The target was a cyclophilin-like fold protein from Mycobacteriaceae.

Target sequence: MTRPVRALQIACSAMLVAACVAPAGRSDTPAPPLRLRVVIGDTTLTGRLFDNATARDLASQLPMTLTFGDLHGVEKGAPLPRKLSVDGMPAGDDPQVGDLGYWAPDGNLVLYYGDVAYWNGIMRIGHLDGDMDALATLSGDFSATVELVG

Starting binder: RRLRRPRTPAERRERARRLSRAAAAYFNGRPTPPLDPDEEEFLAEFIEYLGGFSPSERMRGISAMWAFLEQ

The predicted pose of the binder on its target:
Amino acid sequence: MTRPVRALQIACSAMLVAACVAPAGRSDTPAPPLRLRVVIGDTTLTGRLFDNATARDLASQLPMTLTFGDLHGVEKGAPLPRKLSVDGMPAGDDPQVGDLGYWAPDGNLVLYYGDVAYWNGIMRIGHLDGDMDALATLSGDFSATVELVG
Amino acid sequence: RRLRRPRTPAERRERARRLSRAAAAYFNGRPTPPLDPDEEEFLAEFIEYLGGFSPSERMRGISAMWAFLEQ
Repeated sequence: MTRPVRALQIACSAMLVAACVAPAGRSDTPAPPLRLRVVIGDTTLTGRLFDNATARDLASQLPMTLTFGDLHGVEKGAPLPRKLSVDGMPAGDDPQVGDLGYWAPDGNLVLYYGDVAYWNGIMRIGHLDGDMDALATLSGDFSATVELVG
Repeated sequence: RRLRRPRTPAERRERARRLSRAAAAYFNGRPTPPLDPDEEEFLAEFIEYLGGFSPSERMRGISAMWAFLEQ
């Protein structure tokens, strides 16, 4: 009993996604999260990006090769070429081990592998799969390519 | 403003974590967890020192304190 519903699909594609309370039948199902990977030499970490403005701004610039450095055994951070949007983000967050974050004051992409506190300026933008042992065992600065999967 | 010791490595890590989170809570306007009197005194001096710095410099300073306290 499929009726060809034409006008509706056109309306859906035009807006918009932005107006989810409006007509049903088009973008009702949330898209799956974007997947990413972080390639460090022979090691590949995979994860997902959250559905927020900062994560989308990062995704719009991938792939990137960045230089990460360690911050006191709890995180690896890399300066980005420009600051990301923080529209609609909370003032800060207390990230979890495995999170991908953005440190707004300096414009850094951050891989959290240890315990960190709440800070205004931390934006949680994704989460890496598995345990963080590979990050914890890296010493010194390293180059990594960050890219979307698929 | 000397901290009491000695402790096992695990106890040193937990104290360092507790002090680091307390310093971060202070600078971010969040409730500070309870600390022993010597820890409160140490932290008060450290917070005063960091008060003139940027958020990034404060974060780095707290990380350095953590590393020192784990020794």

All structures and binding effects described here were computed and would need experimental confirmation.

## Candidate 1: M59W

M59W was predicted to be severely damaging. Met59, in the binder's third helix, lay against target Trp103 and Trp119. Tryptophan reached the same rings, but binder Pro55 lost contact with Trp103, suggesting that a rigid, bulky side chain fitted here less well than a flexible one.

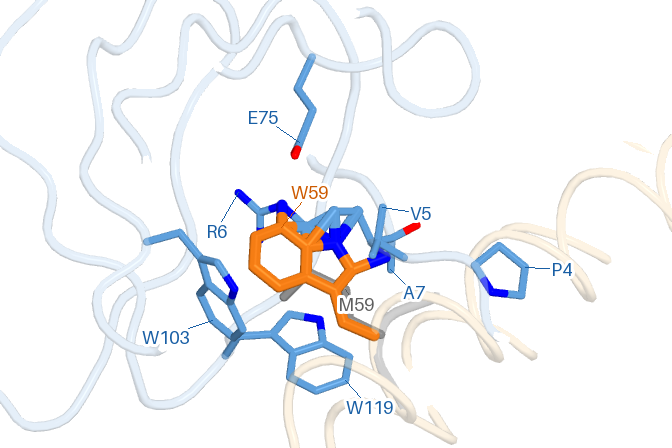
M59W near target Glu75, Trp103 and Trp119, with the old binder laid onto the new pose (old side chain gray, new orange, target residues blue). Each close-up shows one of several predicted models, with close polar atoms joined by dashes; the text goes by what most predictions agree on, which may be fewer bonds.

## Candidate 2: P55L

With P55L, the modelled interaction got weaker. Leucine kept proline's contact with target Trp103 and also reached Trp119, but neighboring binder Ser56 lost its hydrogen bond to Trp103. The added nonpolar contact may not have made up for that loss.

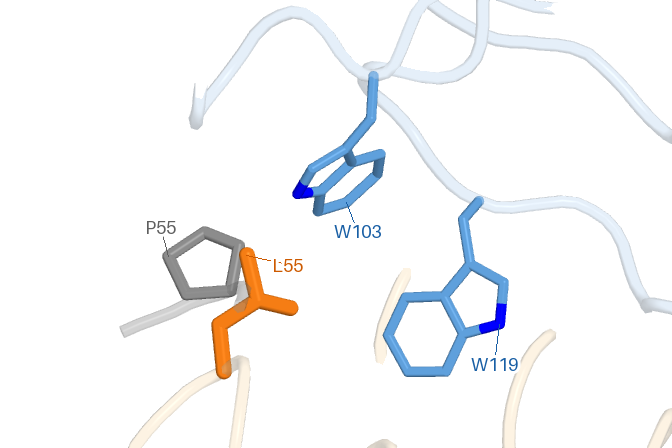
P55L with target Trp103 and Trp119.

## Candidate 3: G51E

G51E ranked higher and became the running best. Neither residue at this position in the binder's second helix made persistent contact with the target, so contacts did not explain the gain. Glutamate favors helices more than glycine does and may have steadied the fold.

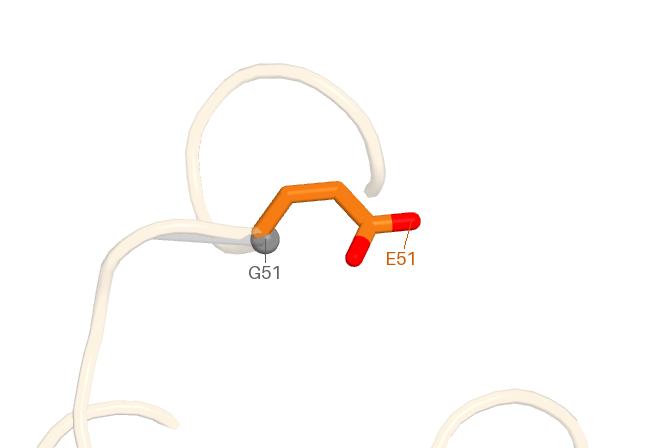
G51E, with no target residue close enough to be shown.

## Candidate 4: R58F, M59I, W66D

The combination of R58F, M59I and W66D ranked far lower. In the running best, binder Arg58 grazed target Trp119, Met59 lay against Leu71, Trp103 and Trp119, and Trp66 touched His72 and Val74, hydrogen bonding to the histidine. The candidate could not be placed reliably on the target, and no single mutation in this third-helix set could be blamed.

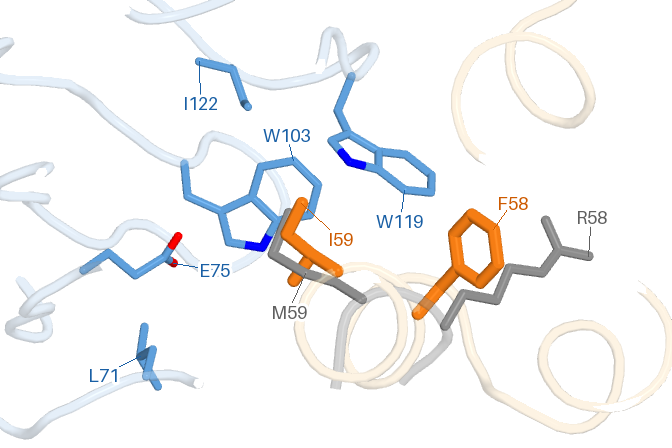
R58F and M59I near target Leu71, Trp103 and Trp119.

## Candidate 5: E14R, I47V, A67S

Together, E14R, I47V and A67S were predicted to boost binding, and all were carried into the running best. Binder positions 14 and 47 had no lasting target contact before or after. Ala67 had only brushed target His72, whereas the serine hydroxyl formed a hydrogen bond with it. That bond may have helped, but its contribution was not isolated.

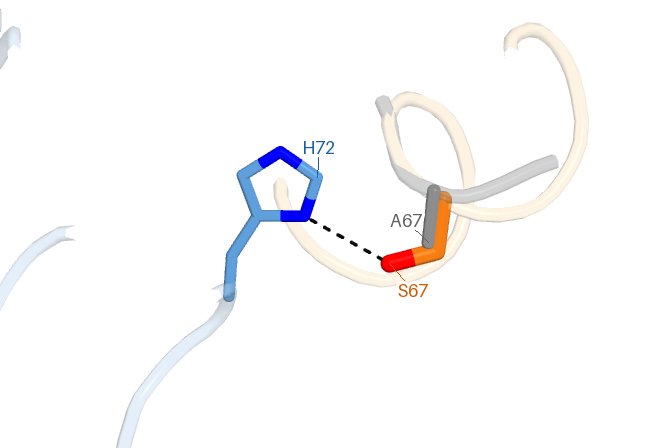
A67S with target His72.

## Candidate 6: R17S, N28S, R30P

The modelled interface deteriorated sharply with R17S, N28S and R30P. Binder Arg17 had formed a salt bridge with target Asp115, Asn28 had hydrogen bonded to the backbone of Tyr118 and Asn120, and Arg30 had rested against Tyr118. No dependable binding geometry emerged, plausibly because the replacements lacked the charge and reach to hold this target loop.

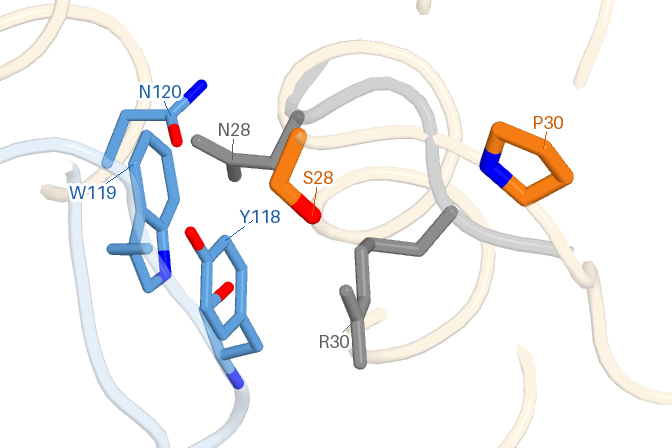
N28S and R30P near target Tyr118, Trp119 and Asn120, with the candidate laid onto the earlier pose.

## Candidate 7: N28D, F53K, W66F

A candidate carrying N28D, F53K and W66F also ranked much lower, and its placement was uncertain. Aspartate resembles binder Asn28 in shape but lacks the amide that can donate hydrogen bonds to the target backbone. Phenylalanine likewise could not reproduce the bond from binder Trp66 to target His72. Phe53, in a binder loop, had no regular target contact, so its replacement could have acted through the fold.

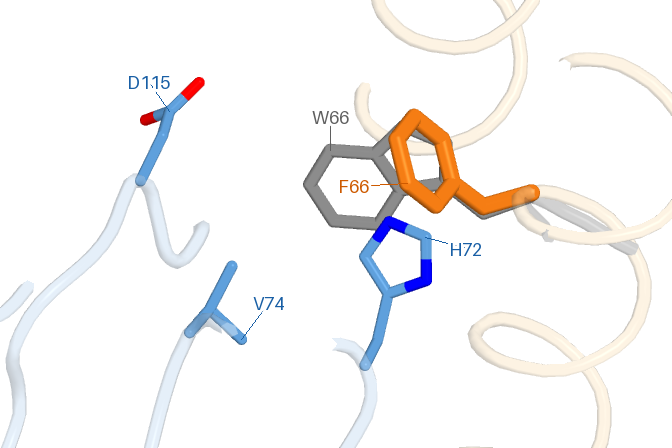
W66F near target His72, Val74 and Asp115, with the candidate laid onto the earlier pose.

## Candidate 8: R21N, N28Q, P55A

R21N, N28Q and P55A were predicted to diminish binding greatly, leaving no trustworthy model of the complex. Arg21, in the binder's first helix, had formed salt bridges with target Asp94 and Asp115 and lain against Ala117. Neutral asparagine could not supply that charge pairing. Glutamine lengthened the side chain that had bonded to the target backbone from position 28, and alanine removed the proline ring beside target Trp103.

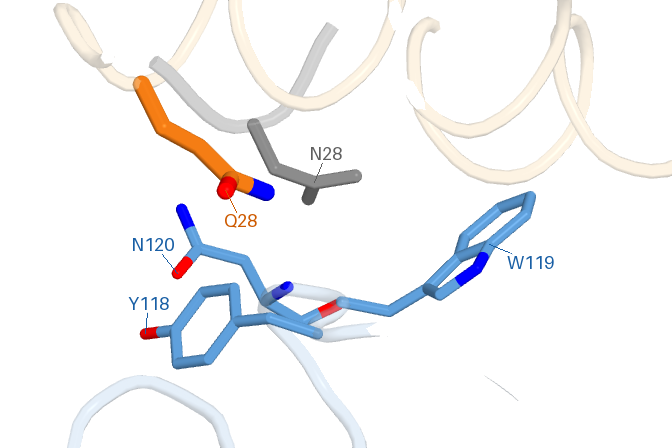
N28Q near target Tyr118, Trp119 and Asn120.

## Candidate 9: R21Q, R30Y, E70Y

The modelled interaction became much weaker with R21Q, R30Y and E70Y, and the binder's position was unresolved. Glutamine removed the positive charge facing target Asp94 and Asp115. The tyrosines replaced binder Arg30, which had met target Tyr118, and Glu70, which had skimmed His72. Lost charge pairing was a plausible cause, though not a separable one.

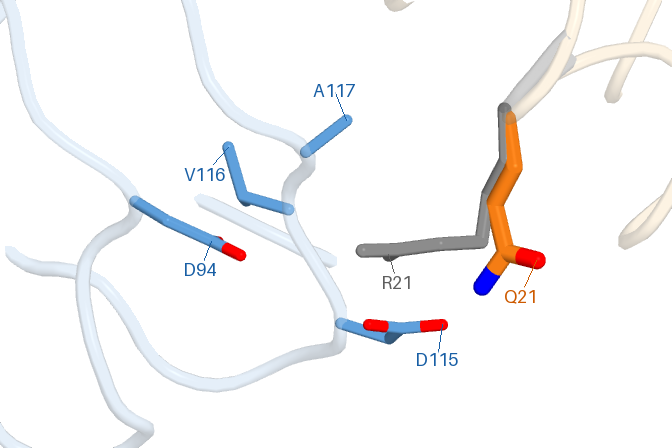
R21Q near target Asp94, Asp115, Val116 and Ala117, with the candidate laid onto the earlier pose.

## Candidate 10: R21W, P55Y, R58I

Introducing R21W, P55Y and R58I was predicted to be highly damaging. Binder Arg21 had paired with the target aspartates, Pro55 had touched Trp103, and Arg58 had lain along Trp119. No convincing arrangement was found with the replacements. An uncharged indole seemed poorly suited to the acidic patch, although the third-helix mutations could also have contributed.

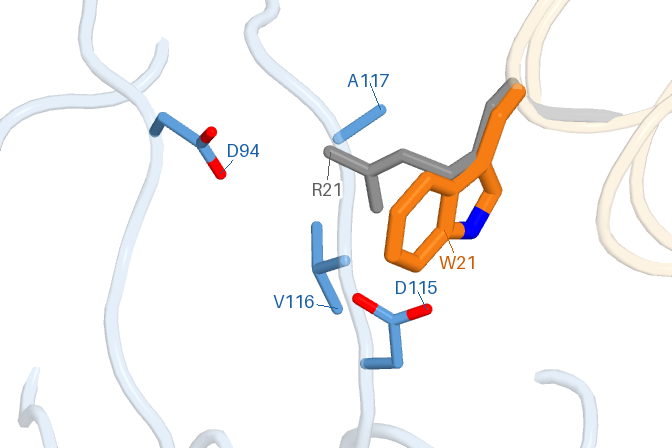
R21W near target Asp94 and Asp115, with the candidate laid onto the earlier pose.

## Candidate 11: R21Q, R58Y, S63N

R21Q, R58Y and S63N together ranked far below the running best and gave no reliable complex. The original binder residues had contacted the target aspartates, Trp119 and Leu71, respectively. Glutamine at position 21 had now accompanied a large decline with different partner mutations, strengthening the suspicion that arginine mattered there.

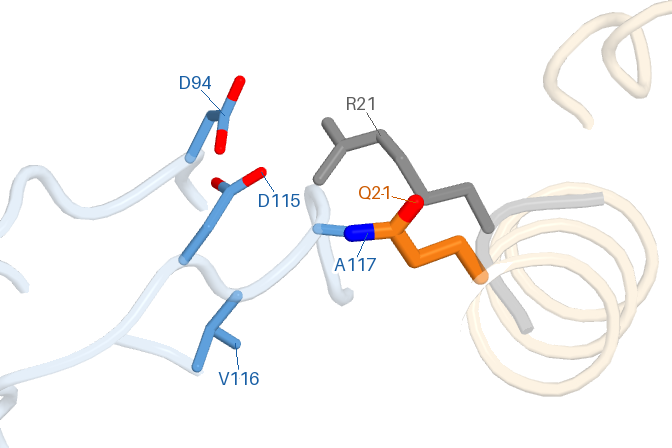
R21Q near target Asp94, Asp115, Val116 and Ala117.

## Candidate 12: T32S

T32S was predicted to be tolerated, with essentially no change, and was not carried forward. Neither threonine nor serine in this binder loop engaged the target consistently, so removing a methyl group probably mattered little.

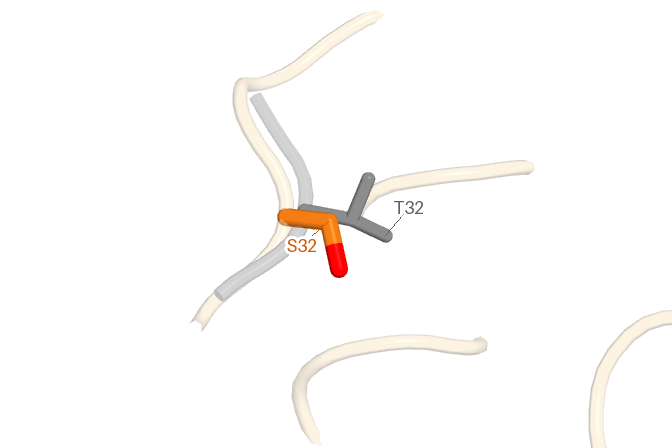
T32S, with no target residue near enough to be drawn.

## Candidate 13: E70T

With E70T alone, the modelled interface deteriorated markedly. The marginal contact of binder Glu70 with target His72 disappeared. Further along the helix, binder Met59 and Ser63 lost target Leu71, Ser63 met His72 instead, and Trp66 lost Val74. Threonine may have altered how the helix sat, but these small changes did not clearly account for so large a decline.

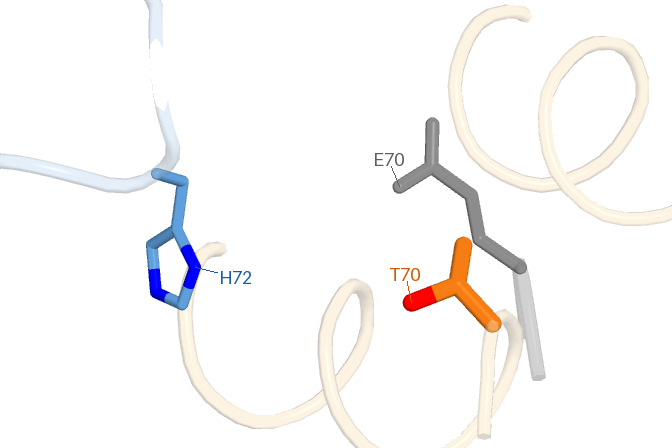
E70T with target His72.

## Candidate 14: R30D, R58A, W66R

The set R30D, R58A and W66R was predicted to diminish binding strongly. The shorter binder residues Asp30 and Ala58 made only glancing contact with target Tyr118 and Trp119. Arg66 left target His72 and Val74 for a salt bridge and backbone hydrogen bond with Asp115, and binder Ser67 lost its bond to His72. Binder Arg21 gained a bond to the target Val116 backbone, but the new polar contacts apparently did not offset the reduced coverage of aromatic residues.

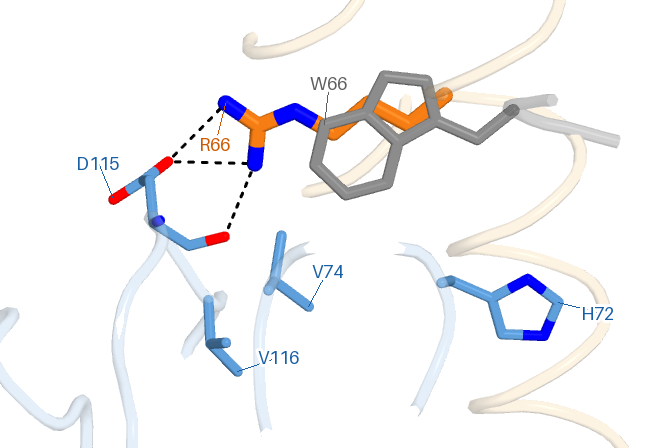
W66R with target His72, Val74, Asp115 and Val116.

## Candidate 15: P55V, R60F, S63H

P55V, R60F and S63H ranked about level with the running best, which was retained. The binder shifted: Val55 touched target Trp119 as well as Trp103, Phe60 met His72 where arginine had grazed Leu71 and Asp106, and His63 exchanged Leu71 for His72 and Val74. Binder Arg21, Phe27 and Asn28 gained contacts with the target loop, while Ser56 lost its hydrogen bonds to Trp103 and Asp106 and Met59 left Leu71. Gains and losses appeared to cancel.

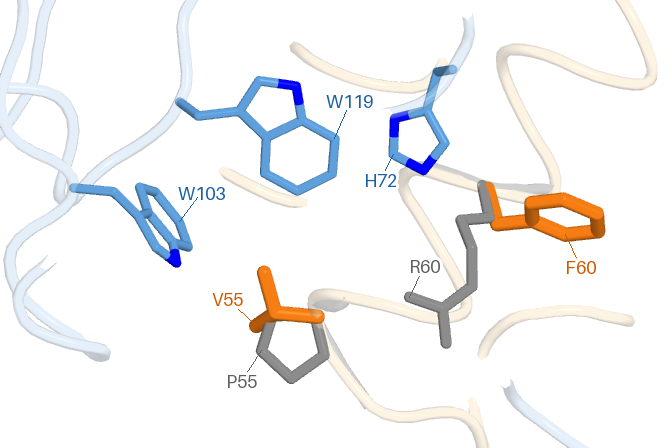
P55V and R60F with target His72, Trp103 and Trp119, with the old binder laid onto the new pose.

## Candidate 16: R21K, A24G, R58N

Combining R21K, A24G and R58N made the modelled interaction far weaker and the binding mode uncertain. Lysine kept the positive charge but lacked arginine's broad guanidinium group for spanning target Asp94 and Asp115. Binder Ala24 and Arg58 had both touched target Trp119, and their replacements offered less nonpolar surface. Whether lysine alone would serve remained unknown.

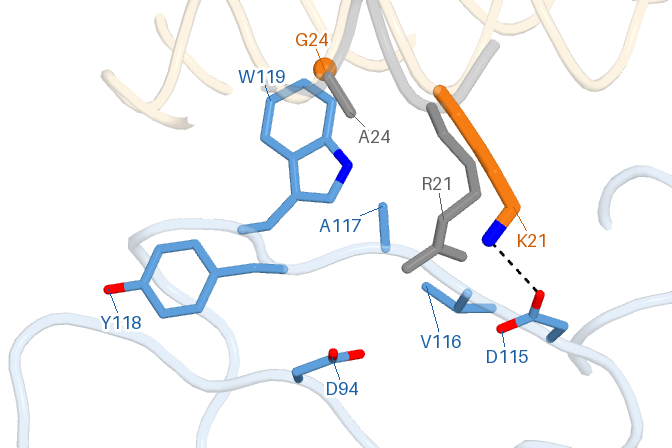
R21K and A24G near target Asp94, Asp115 and Trp119.

## Candidate 17: R21L, R30H, E70N

A much lower rank followed R21L, R30H and E70N, with no credible placement on the target. Leucine could not form salt bridges with target Asp94 and Asp115, histidine replaced the arginine against Tyr118, and asparagine replaced the glutamate near His72. Each position had already been changed in other large declines, so any could have contributed.

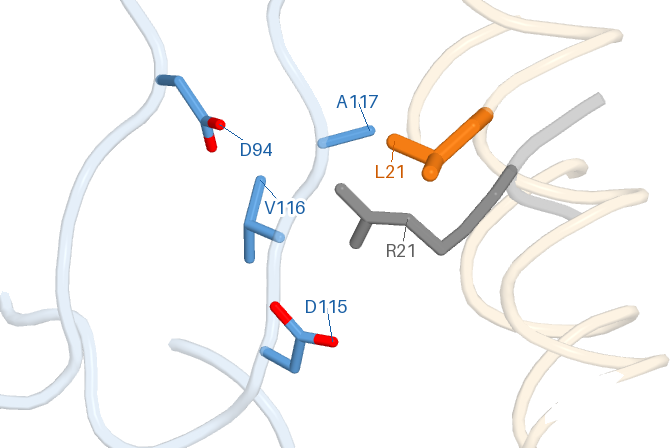
R21L near target Asp94, Asp115, Val116 and Ala117.

## Candidate 18: S20A, M59R, S67A

S20A, M59R and S67A were predicted to be advantageous and gave a new running best. Binder Arg59 gave up methionine's contact with target Leu71 but stayed against Trp103 and Trp119 and added a salt bridge with Glu75. A flexible chain with a charged tip appeared to suit this aromatic and acidic site, though the mutation was not tested alone. Position 20 remained without stable target contact, and the restored Ala67 touched target His72 without serine's hydrogen bond.

Elsewhere, binder Arg21 bonded to the target Val116 backbone, Phe27 met Trp119, and Asn28 lay against Asn120. Binder Pro55 lost target Trp103, and Trp66 left His72 and Val74.

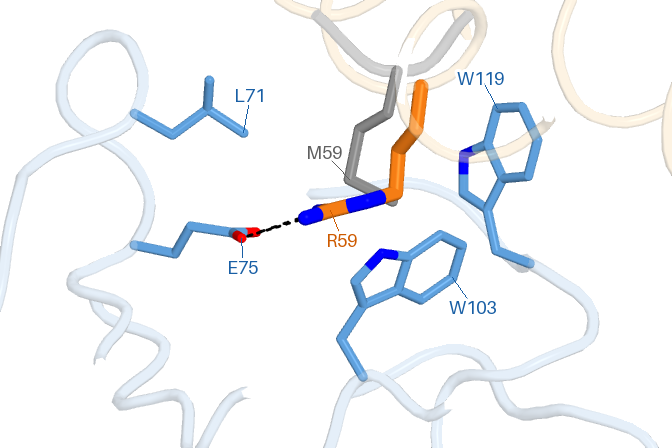
M59R with target Leu71, Glu75, Trp103 and Trp119.

## Final design and target preferences

Candidate 18 was the best overall, ranking far higher than the starting binder with a confidently predicted interface. It carried E14R, S20A, I47V, G51E and M59R.

Final binder: RRLRRPRTPAERRRRARRLARAAAAYFNGRPTPPLDPDEEEFLAEFVEYLEGFSPSERRRGISAMWAFLEQ

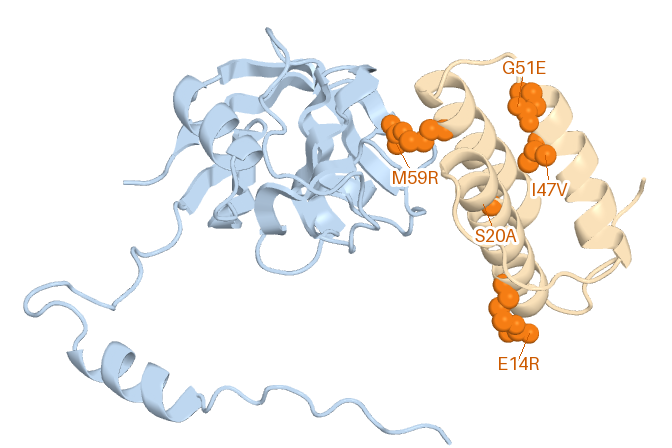
The final complex, with the target pale blue, the binder pale orange and side chains differing from the start as orange spheres.

On the binder's first helix, the predictions favored Arg21 between target Asp94 and Asp115, Arg17 beside Asp115, and the short amide of Asn28 against the Tyr118 and Asn120 backbone. Binder Ala24, Phe27, Arg58 and Ile62 supplied surface for target Trp119, while Arg30 covered Tyr118. Every candidate replacing Arg21, Asn28, Arg30, Arg58 or Trp66 ranked far lower, although always with other mutations present.

On the third helix, the predictions favored a long, flexible residue at position 59, with arginine reaching target Trp103, Trp119 and Glu75. Binder Ser56 provided hydrogen bonds to target Trp103 and Asp106, and Arg60 a salt bridge to Asp106. The small binder residues Ser63, Ala64 and Ala67 accommodated target His72, while Trp66 lay against Asp115 and Val116.

Single mutations favored glutamate over glycine at binder position 51, away from the target, and argued against tryptophan at 59, leucine at 55 and threonine at 70. Overall, the predictions favored keeping arginines opposite the target's acidic residues and avoiding mutations that uncover its aromatic side chains.